The target is a GNAT family protein from Enterococcus: MNISGNRILLRAIEKEDNNLLMTMLNDNEIGEKICGWSFPISSFNQNEWFEKFTNSLKDLKLIIEYENEAVGLIGATNIDLKNGNANIHVKLASKAPKRKGIAFESLNLFCNYLFNEFNLHLVYANILETNIESRGLFEKANFYQEGKSLDRIFKNGKYHNIVHYMKMKTNGE

The starting design is a minibinder of 65 residues: MRFEDLSPNDKLEFKIAAMIYIRWMYRIADGDSEGAIASVERAFLKQFNTFSGPMKQLFRDLAAQ

Computed backbone of the complex, before any changes:
């Protein structure tokens, strides 16, 4: 499975990506856990296998490739197939070429994929208020600030706000 | 064949088809317009039609639950 642009390929994670993933995990944003991708599973239904399988369908993670090199990760969590929305995450490895528009192009490709192939209505992102670079990226990608949550993050002895961004599918107009 | 026998990439493609299938079923159940339902149906078929014959049968068997 490949989502391709002119310079960017979004692809499945492979065994060869383990070093990159470990480097990104050790990049001190362990709290990310690749952006907090987890949720509880609970149920004892007659079709336990199918229910476990569908619970695993709430996340999608893809490697960002630039010029044939794995340079980052992009994905969706809390994918709500009933209501048509998902939480988006993008992170480049520290070794990624800077100021090449990699994250911007990846974000546009992925959102378009989610809108067109998953038929999602909207995507959203929750960004630390002080993360100016990430906020700028999402605003450039036509995400709009829809709200803010106060004191959600305790970091460096202080509480910090989370800004909520969203983007809706356009009908091609 | 069993889901566990699929390659990592085929497992991902299978999960994607399942996600689109579930969304398609929700659009039908929620009574969306015929055009909107057809759009997600086309997205599902685009994904499903890339499957091998055994993989298609595996999907059909699981979806018939």
């Amino acid at each position: 499975m490949n989502i391709s642009g002119n310079r960017i390929l979004l692809r499945a994670i492979e065994k060869e990506d383990n070093n990159l993933l470990m480097t990104m995990l050790n990049d001190n944003e362990i709290g990310e856990k690749i952006c907090g991708w987890s949720f509880p599973i609970s149920s004892f239904n007659q079709n336990e296998w199918f229910e476990k399988f569908t619970n695993s369908l709430k996340d999608l993670k893809l490697i960002i490739e630039y010029e044939n090199e794995a340079v980052g990760l992009i994905g969706a969590t809390n994918i709500d197939l009933k209501n048509g929305n998902a939480n988006i995450h993008v992170k480049l490895a520290s070794k990624a070429p800077k100021r090449k528009g990699i994250a911007f192009e990846s974000l546009n490709l992925f959102c378009n994929y989610l809108f067109n192939e998953f038929n999602l209505h909207l995507v959203y992102a929750n960004i630390l208020e002080t993360n100016i670079e990430s906020r700028g990226l999402f605003e450039k990608a036509n995400f709009y600030q829809e709200g803010k949550s106060l004191d959600r993050i305790f970091k460096n002895g202080k509480y910090h706000n989370i800004v909520h961004y969203m983007k809706m599918k356009t009908n091609g107009e | 064949m069993r889901f566990e026998d699929l390659s990592p990439n085929d497992k991902l493609e299978f999960k994607i088809a399942a996600m689109i299938y579930i969304r398609w079923m929700y659009r039908i159940a929620d009574g969306d317009s015929e055009g909107a339902i057809a759009s997600v149906e086309r997205a599902f078929l685009k994904q499903f039609n890339t499957f091998s014959g055994p993989m298609k049968q595996l999907f059909r068997d699981l979806a018939a639950q």

The site combines hydrophobic side chains, including the target's F53, L57, L60, I79, L81 and F118, with its N-terminus, exposed loop backbone and the charged K82 and E117. The binder lays its first helix across this surface, while its second helix meets the target's E117 and N119. All structures and binding effects described here come from calculation, not from experiment. Each variant alters the working design, the best one so far, which is initially the starting sequence. Changes always refer to binder residues.

F3L+K15R+K46R leaves predicted affinity about the same. In the binder's opening loop, leucine keeps the contact with the target's W49 but loses F53. On the first helix, R15 trades packing against the target's L57 for hydrogen bonds to the backbone of S56 and D59, while R46, on the second, preserves the salt bridge to E117. Gains and losses may cancel, and the changes are set aside.

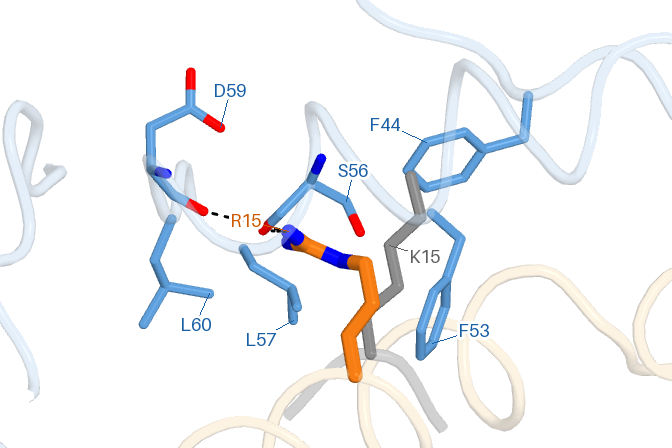
K15R near the target's S56, L57 and D59, with the old side chain in gray, the new one in orange and target residues in blue. Dashes in these pictures mark polar contacts in a single prediction; a bond that most other predictions lack is treated as absent in the text.

F14D+Y26L+R27L is expected to reduce affinity sharply, and no reliable pose emerges. All lie on the first helix, where F14 rests on the target's F53, Y26 lies against L81 and K82, and R27 grazes N119. Replacing an aromatic contact with a carboxylate is a plausible cost, although its share cannot be separated.

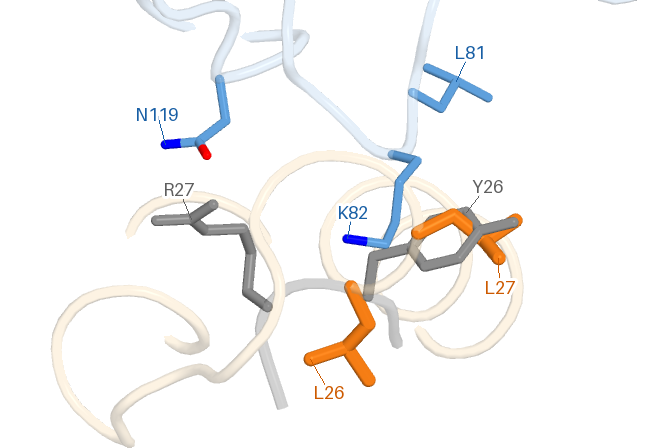
Y26L and R27L, overlaid on the earlier pose, beside the target's L81, K82 and N119.

With V40A+A43D+L62Q, predicted affinity falls steeply and the binder's placement is uncertain. In the working design, V40 and A43 of the second helix meet the target's N119 and E117, and L62 of the third touches W49. Aspartate at 43 would put a negative charge beside that glutamate, so repulsion may contribute.

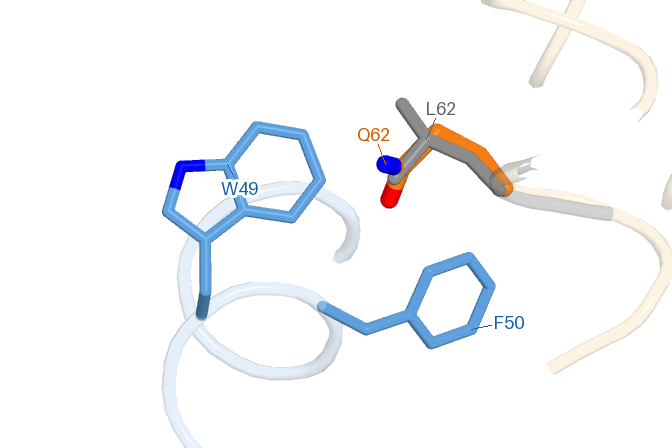
L62Q, overlaid on the earlier pose, near the target's W49 and F50.

M19I+A43I is predicted to bind more weakly, with no trustworthy pose. The binder's M19 reaches among the target's L57, I79, L81 and F118. Isoleucine is also hydrophobic, but shorter and branched near the backbone, so it may fit this cluster poorly. At 43 it may crowd the target's E117.

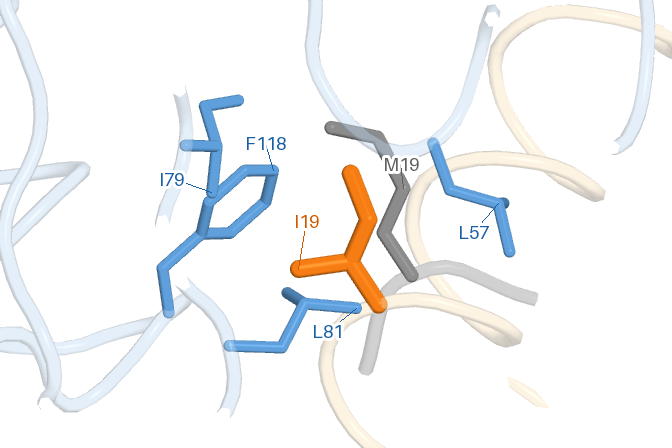
M19I among the target's L57, I79, L81 and F118.

E4V+Y26R+A43I is expected to hurt badly, and the model cannot place it with confidence. The binder's E4, in the opening loop, only brushes the target's W49. Arginine at 26 would replace a ring with a positive charge next to the target's K82, and isoleucine again enlarges position 43. Either could be costly.

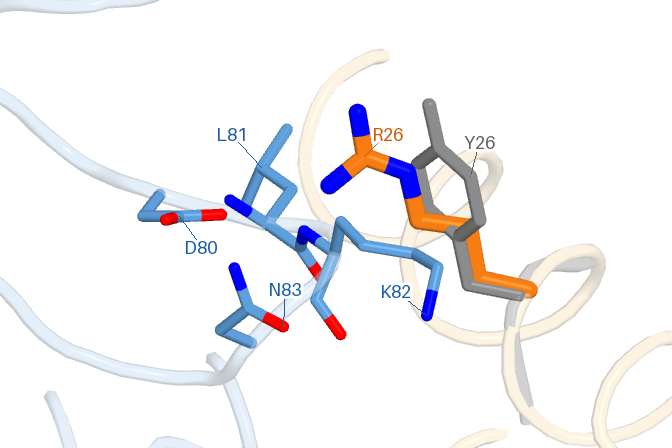
Y26R, overlaid on the earlier pose, beside the target's D80, L81, K82 and N83.

L62E alone makes little difference to predicted affinity and is not kept. Glutamate still lies against the target's W49, the pose shifts, and the binder's R23 gains a hydrogen bond to the backbone of the target's K82. Position 62 apparently need not be hydrophobic.

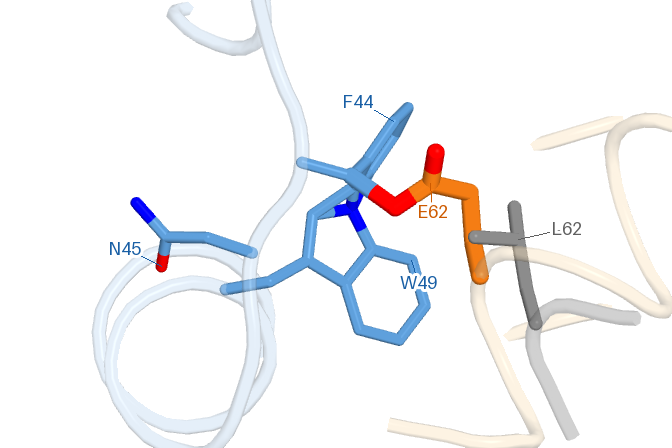
L62E near the target's F44, N45 and W49.

Predicted affinity falls with I20F+I22S+R23M, and no dependable pose is found. On the first helix, I20 contacts the target's F118 and I22 contacts L81. R23 hydrogen-bonds to the backbone of the target's L81, F118 and N119, and to the N119 side chain. Methionine cannot donate such bonds, which may explain the loss, though the other changes also disturb packing.

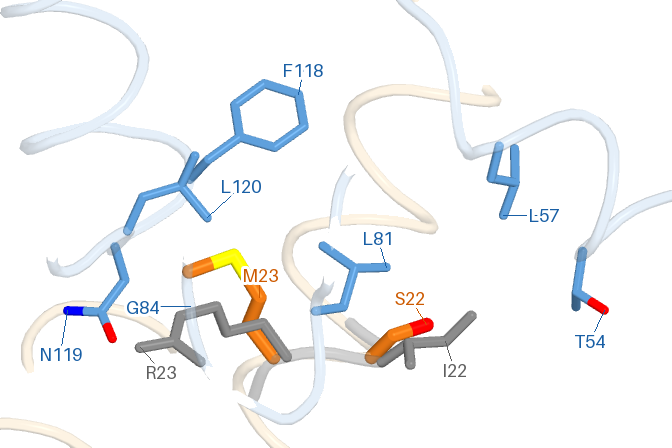
I22S and R23M, overlaid on the earlier pose, with the target's L57, L81, F118 and N119.

E13W is expected to enhance affinity. The glutamate, on the first helix, packs against the target's M1 and hydrogen-bonds to its backbone. Tryptophan does both and extends to N2, I3 and Y113, suggesting that its broad ring makes fuller use of this corner. The binder's N9, L12 and I16 lose their contacts with the target's M1, while L12 gains the target's L62 and R23 gains the K82 backbone. This variant becomes the working design.

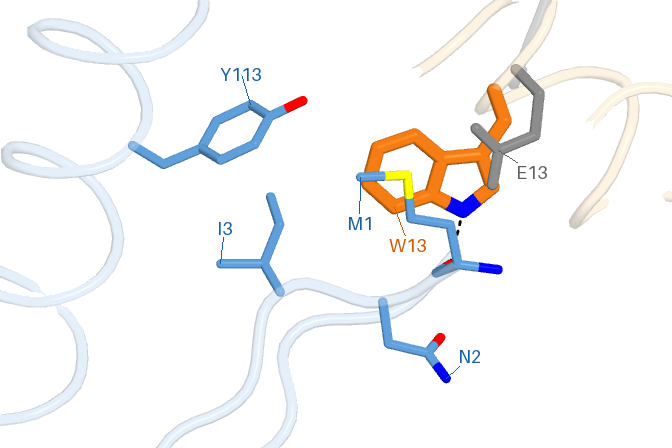
E13W against the target's M1, N2, I3 and Y113.

R23K+V40F is predicted to bind more weakly. Lysine still lies along the target's L81 and N119 and bonds to the N119 backbone, but the hydrogen bonds to L81, K82, F118 and the N119 side chain disappear. A compact amine probably cannot span the acceptors that arginine's guanidinium group reaches. F40 keeps the contact with the target's N119, yet the binder's neighbouring A43 leaves E117, so added bulk may share the blame.

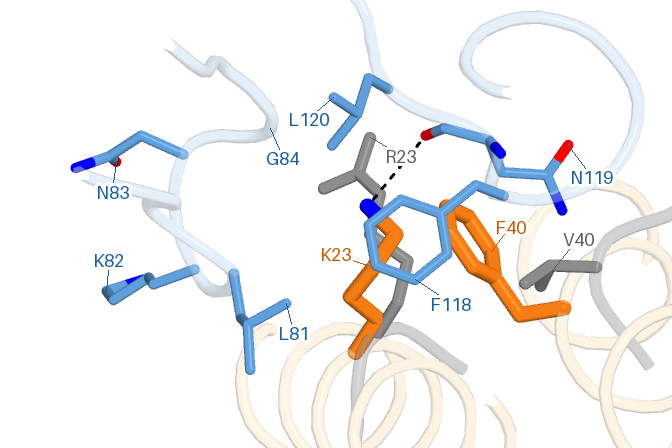
R23K and V40F beside the target's L81, K82, F118 and N119.

L12F+R23W is expected to reduce affinity greatly, leaving the pose in doubt. Phenylalanine enlarges a first-helix residue that sits against the target's A12 and L62. Tryptophan at 23 offers a bulky ring and a lone NH donor, probably a poor substitute for arginine among the target's loop carbonyls.

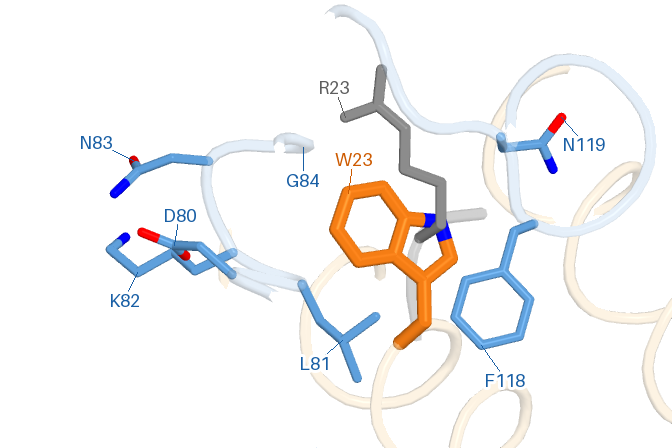
R23W near the target's L81, K82, F118 and N119.

L12Y+K46G lowers predicted affinity. Tyrosine keeps the target's A12 and L62 and adds L60, but the binder's adjacent W13 loses the target's I3 and Y113. Glycine at 46 gives up both the salt bridge to the target's E117 and contact with M1, and it tends to destabilize helices. Either change could account for the decline.

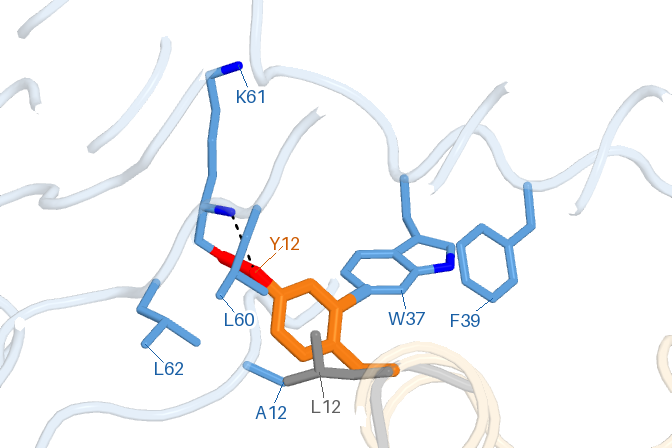
L12Y near the target's A12, L60 and L62, with the old binder overlaid on the new pose.

For W13A+Q47L, predicted affinity holds about level. Alanine retains only packing against the target's M1. Leucine at 47, on the second helix, packs against that same methionine, which glutamine only skimmed. Elsewhere, the binder's I16 reaches the target's Y113, and A18 reaches F53 and L57. These contacts may compensate for the missing ring, so tryptophan seems to be just one way of covering this corner. The working design keeps W13.

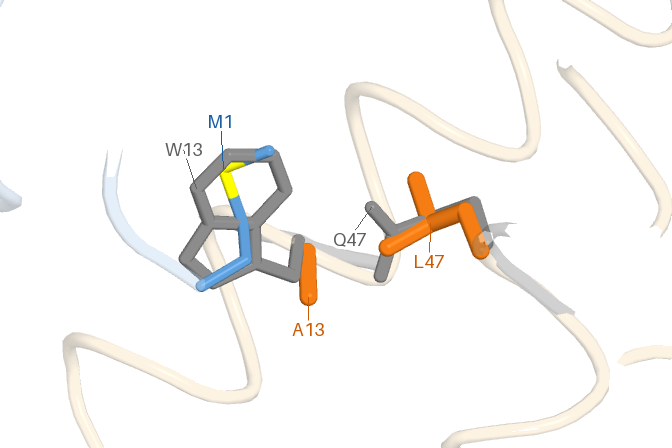
W13A and Q47L around the target's M1, with the old binder overlaid on the new pose.

K46R by itself is expected to have little effect. Arginine maintains the salt bridge to the target's E117 and gives up lysine's contact with M1. Either positive side chain appears to serve, and lysine stays.

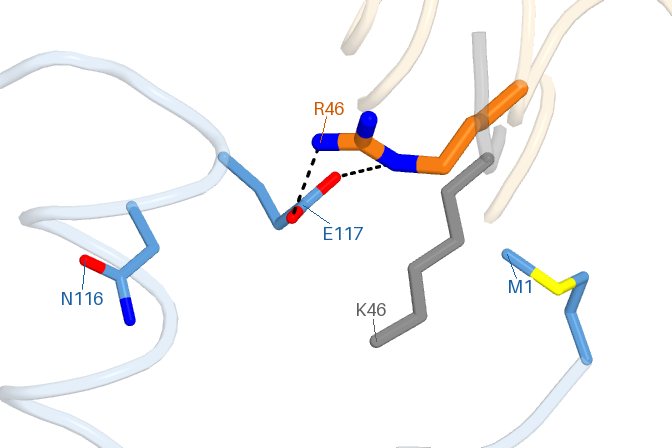
K46R beside the target's M1, N116 and E117.

K15E+M19K is expected to hurt. In the working design, K15 hydrogen-bonds to the backbone of the target's F53, S56 and D59. Glutamate cannot donate to carbonyls and merely rests on F53. K19 keeps methionine's hydrophobic neighbours and adds a bond to the target's D59 backbone, but it brings a charge into a nonpolar cluster. The cost of shedding water from that charge may compound the loss at 15.

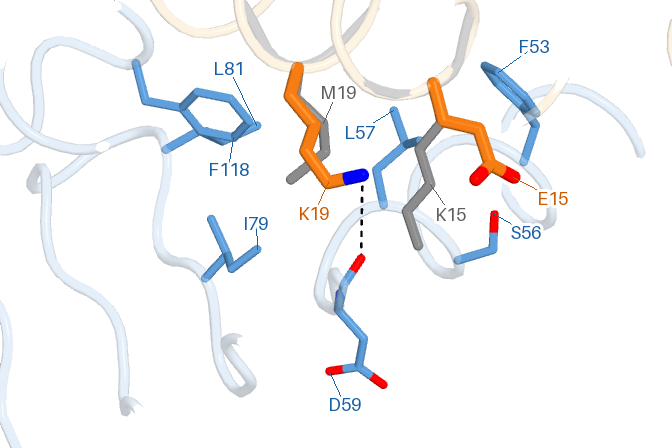
K15E and M19K near the target's F53, S56, L57, D59 and F118, with the old binder overlaid on the new pose.

Predicted affinity rises with A18M+S39H. Neither original residue holds a steady contact in the working design. Methionine now extends from the first helix to the target's F53 and L57, and histidine, on the second, hydrogen-bonds to the N116 backbone. The binder's K15 loses its bond to the target's D59. Longer side chains seem to recruit unused surface, although their separate contributions are unknown. Both changes carry forward.

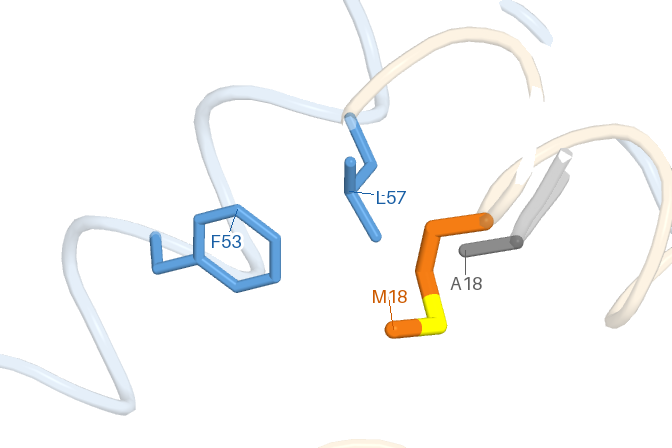
A18M against the target's F53 and L57.

P8S+I22T+L62E is predicted to bind more tightly. Near the start of the first helix, serine turns proline's packing against the target's E14 into a hydrogen bond. Threonine, branched like isoleucine, preserves contact with the target's L81. E62 leaves the target's W49 and F53, the binder's M18 also loses F53, and K15 regains the D59 backbone. L62E was neutral in an earlier design, so the new polar bonds are a plausible source of the gain, but no change is isolated here. All three enter the working design.

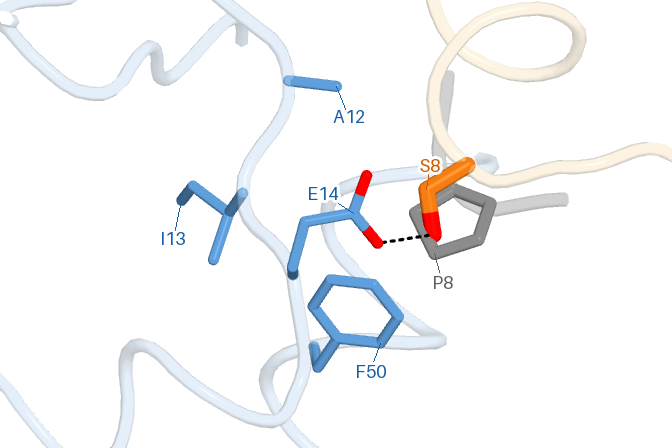
P8S beside the target's A12, I13, E14 and F50.

Y26L+K46R neither raises nor lowers predicted affinity appreciably and is not adopted. Leucine packs against the target's L81 and K82 as tyrosine does, and arginine keeps the E117 salt bridge. An aromatic ring therefore seems unnecessary at 26. This suggests that the steep loss with F14D+Y26L+R27L owed more to its other changes.

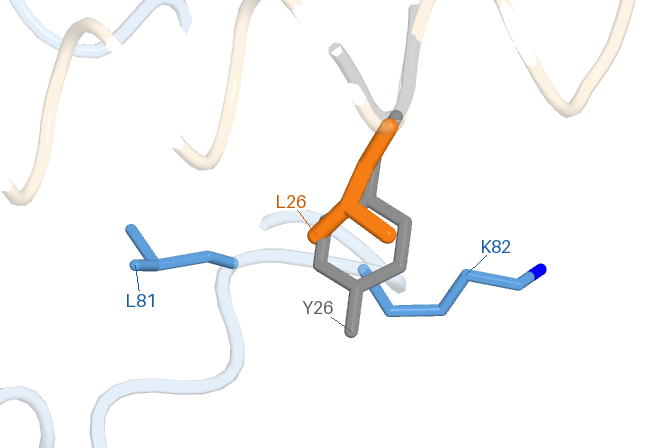
Y26L against the target's L81 and K82.

K46R+Q47V is expected to help, and both changes are kept. Arginine again pairs with the target's E117 and loses M1. Q47 packs against the target's M1 in the working design, whereas valine only grazes M1 and Y113. The near-neutral results for K46R elsewhere point toward valine or the combination, but the contacts do not explain the gain.

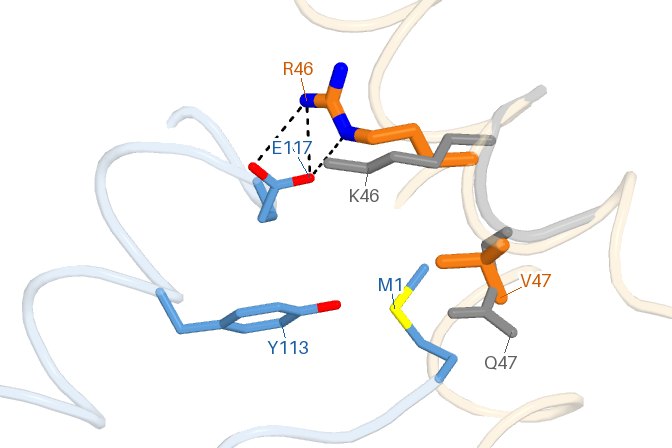
K46R and Q47V near the target's M1, Y113 and E117.

The best design overall carries P8S+E13W+A18M+I22T+S39H+K46R+Q47V+L62E. It is predicted to bind far more tightly than the starting design, with a confidently modelled interface.

Its sequence is: MRFEDLSSNDKLWFKIAMMIYTRWMYRIADGDSEGAIAHVERAFLRVFNTFSGPMKQLFRDEAAQ

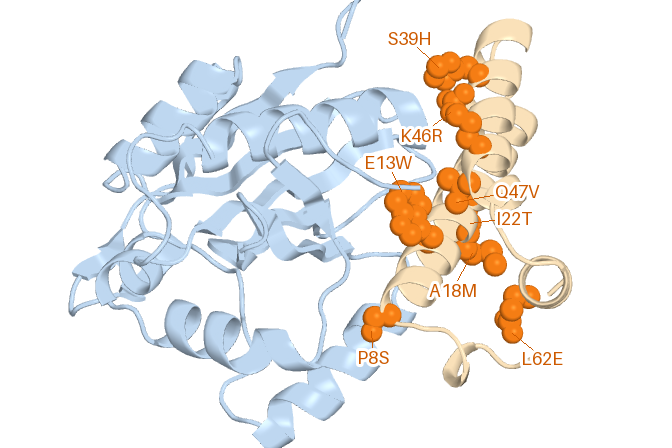
The final complex, with the target in pale blue, the binder in pale orange and the side chains that differ from the start as orange spheres.

Against this target, the predictions favor a first helix that combines hydrophobic packing with hydrogen bonds to exposed backbone. Binder position 19 suits a flexible, nonpolar methionine among the target's L57, I79, L81 and F118, flanked by I16 and I20 on the target's F118. Position 23 suits arginine, which bridges the target's loops at L81 and N119, and position 15 a positive donor for the backbone from F53 to D59. Tryptophan at 13 covers the target's N-terminal corner, leucine at 12 fits against the target's A12 and L62, and tyrosine or leucine serves at 26.

Around these, the predictions favor lysine or arginine at binder position 46 for the target's E117, with a small alanine at 43. D30 pairs with the target's K82 in both the starting and final models, though it was never varied. M18, H39, S8, T22 and V47 have support only as parts of combinations, and position 62 tolerates a charge.

The changes to avoid are also inferred from combinations: replacing R23, putting charge or branching at 19, acid at 14, 15 or 43, extra bulk at 12, 40 or 43, arginine at 26, and glycine at 46.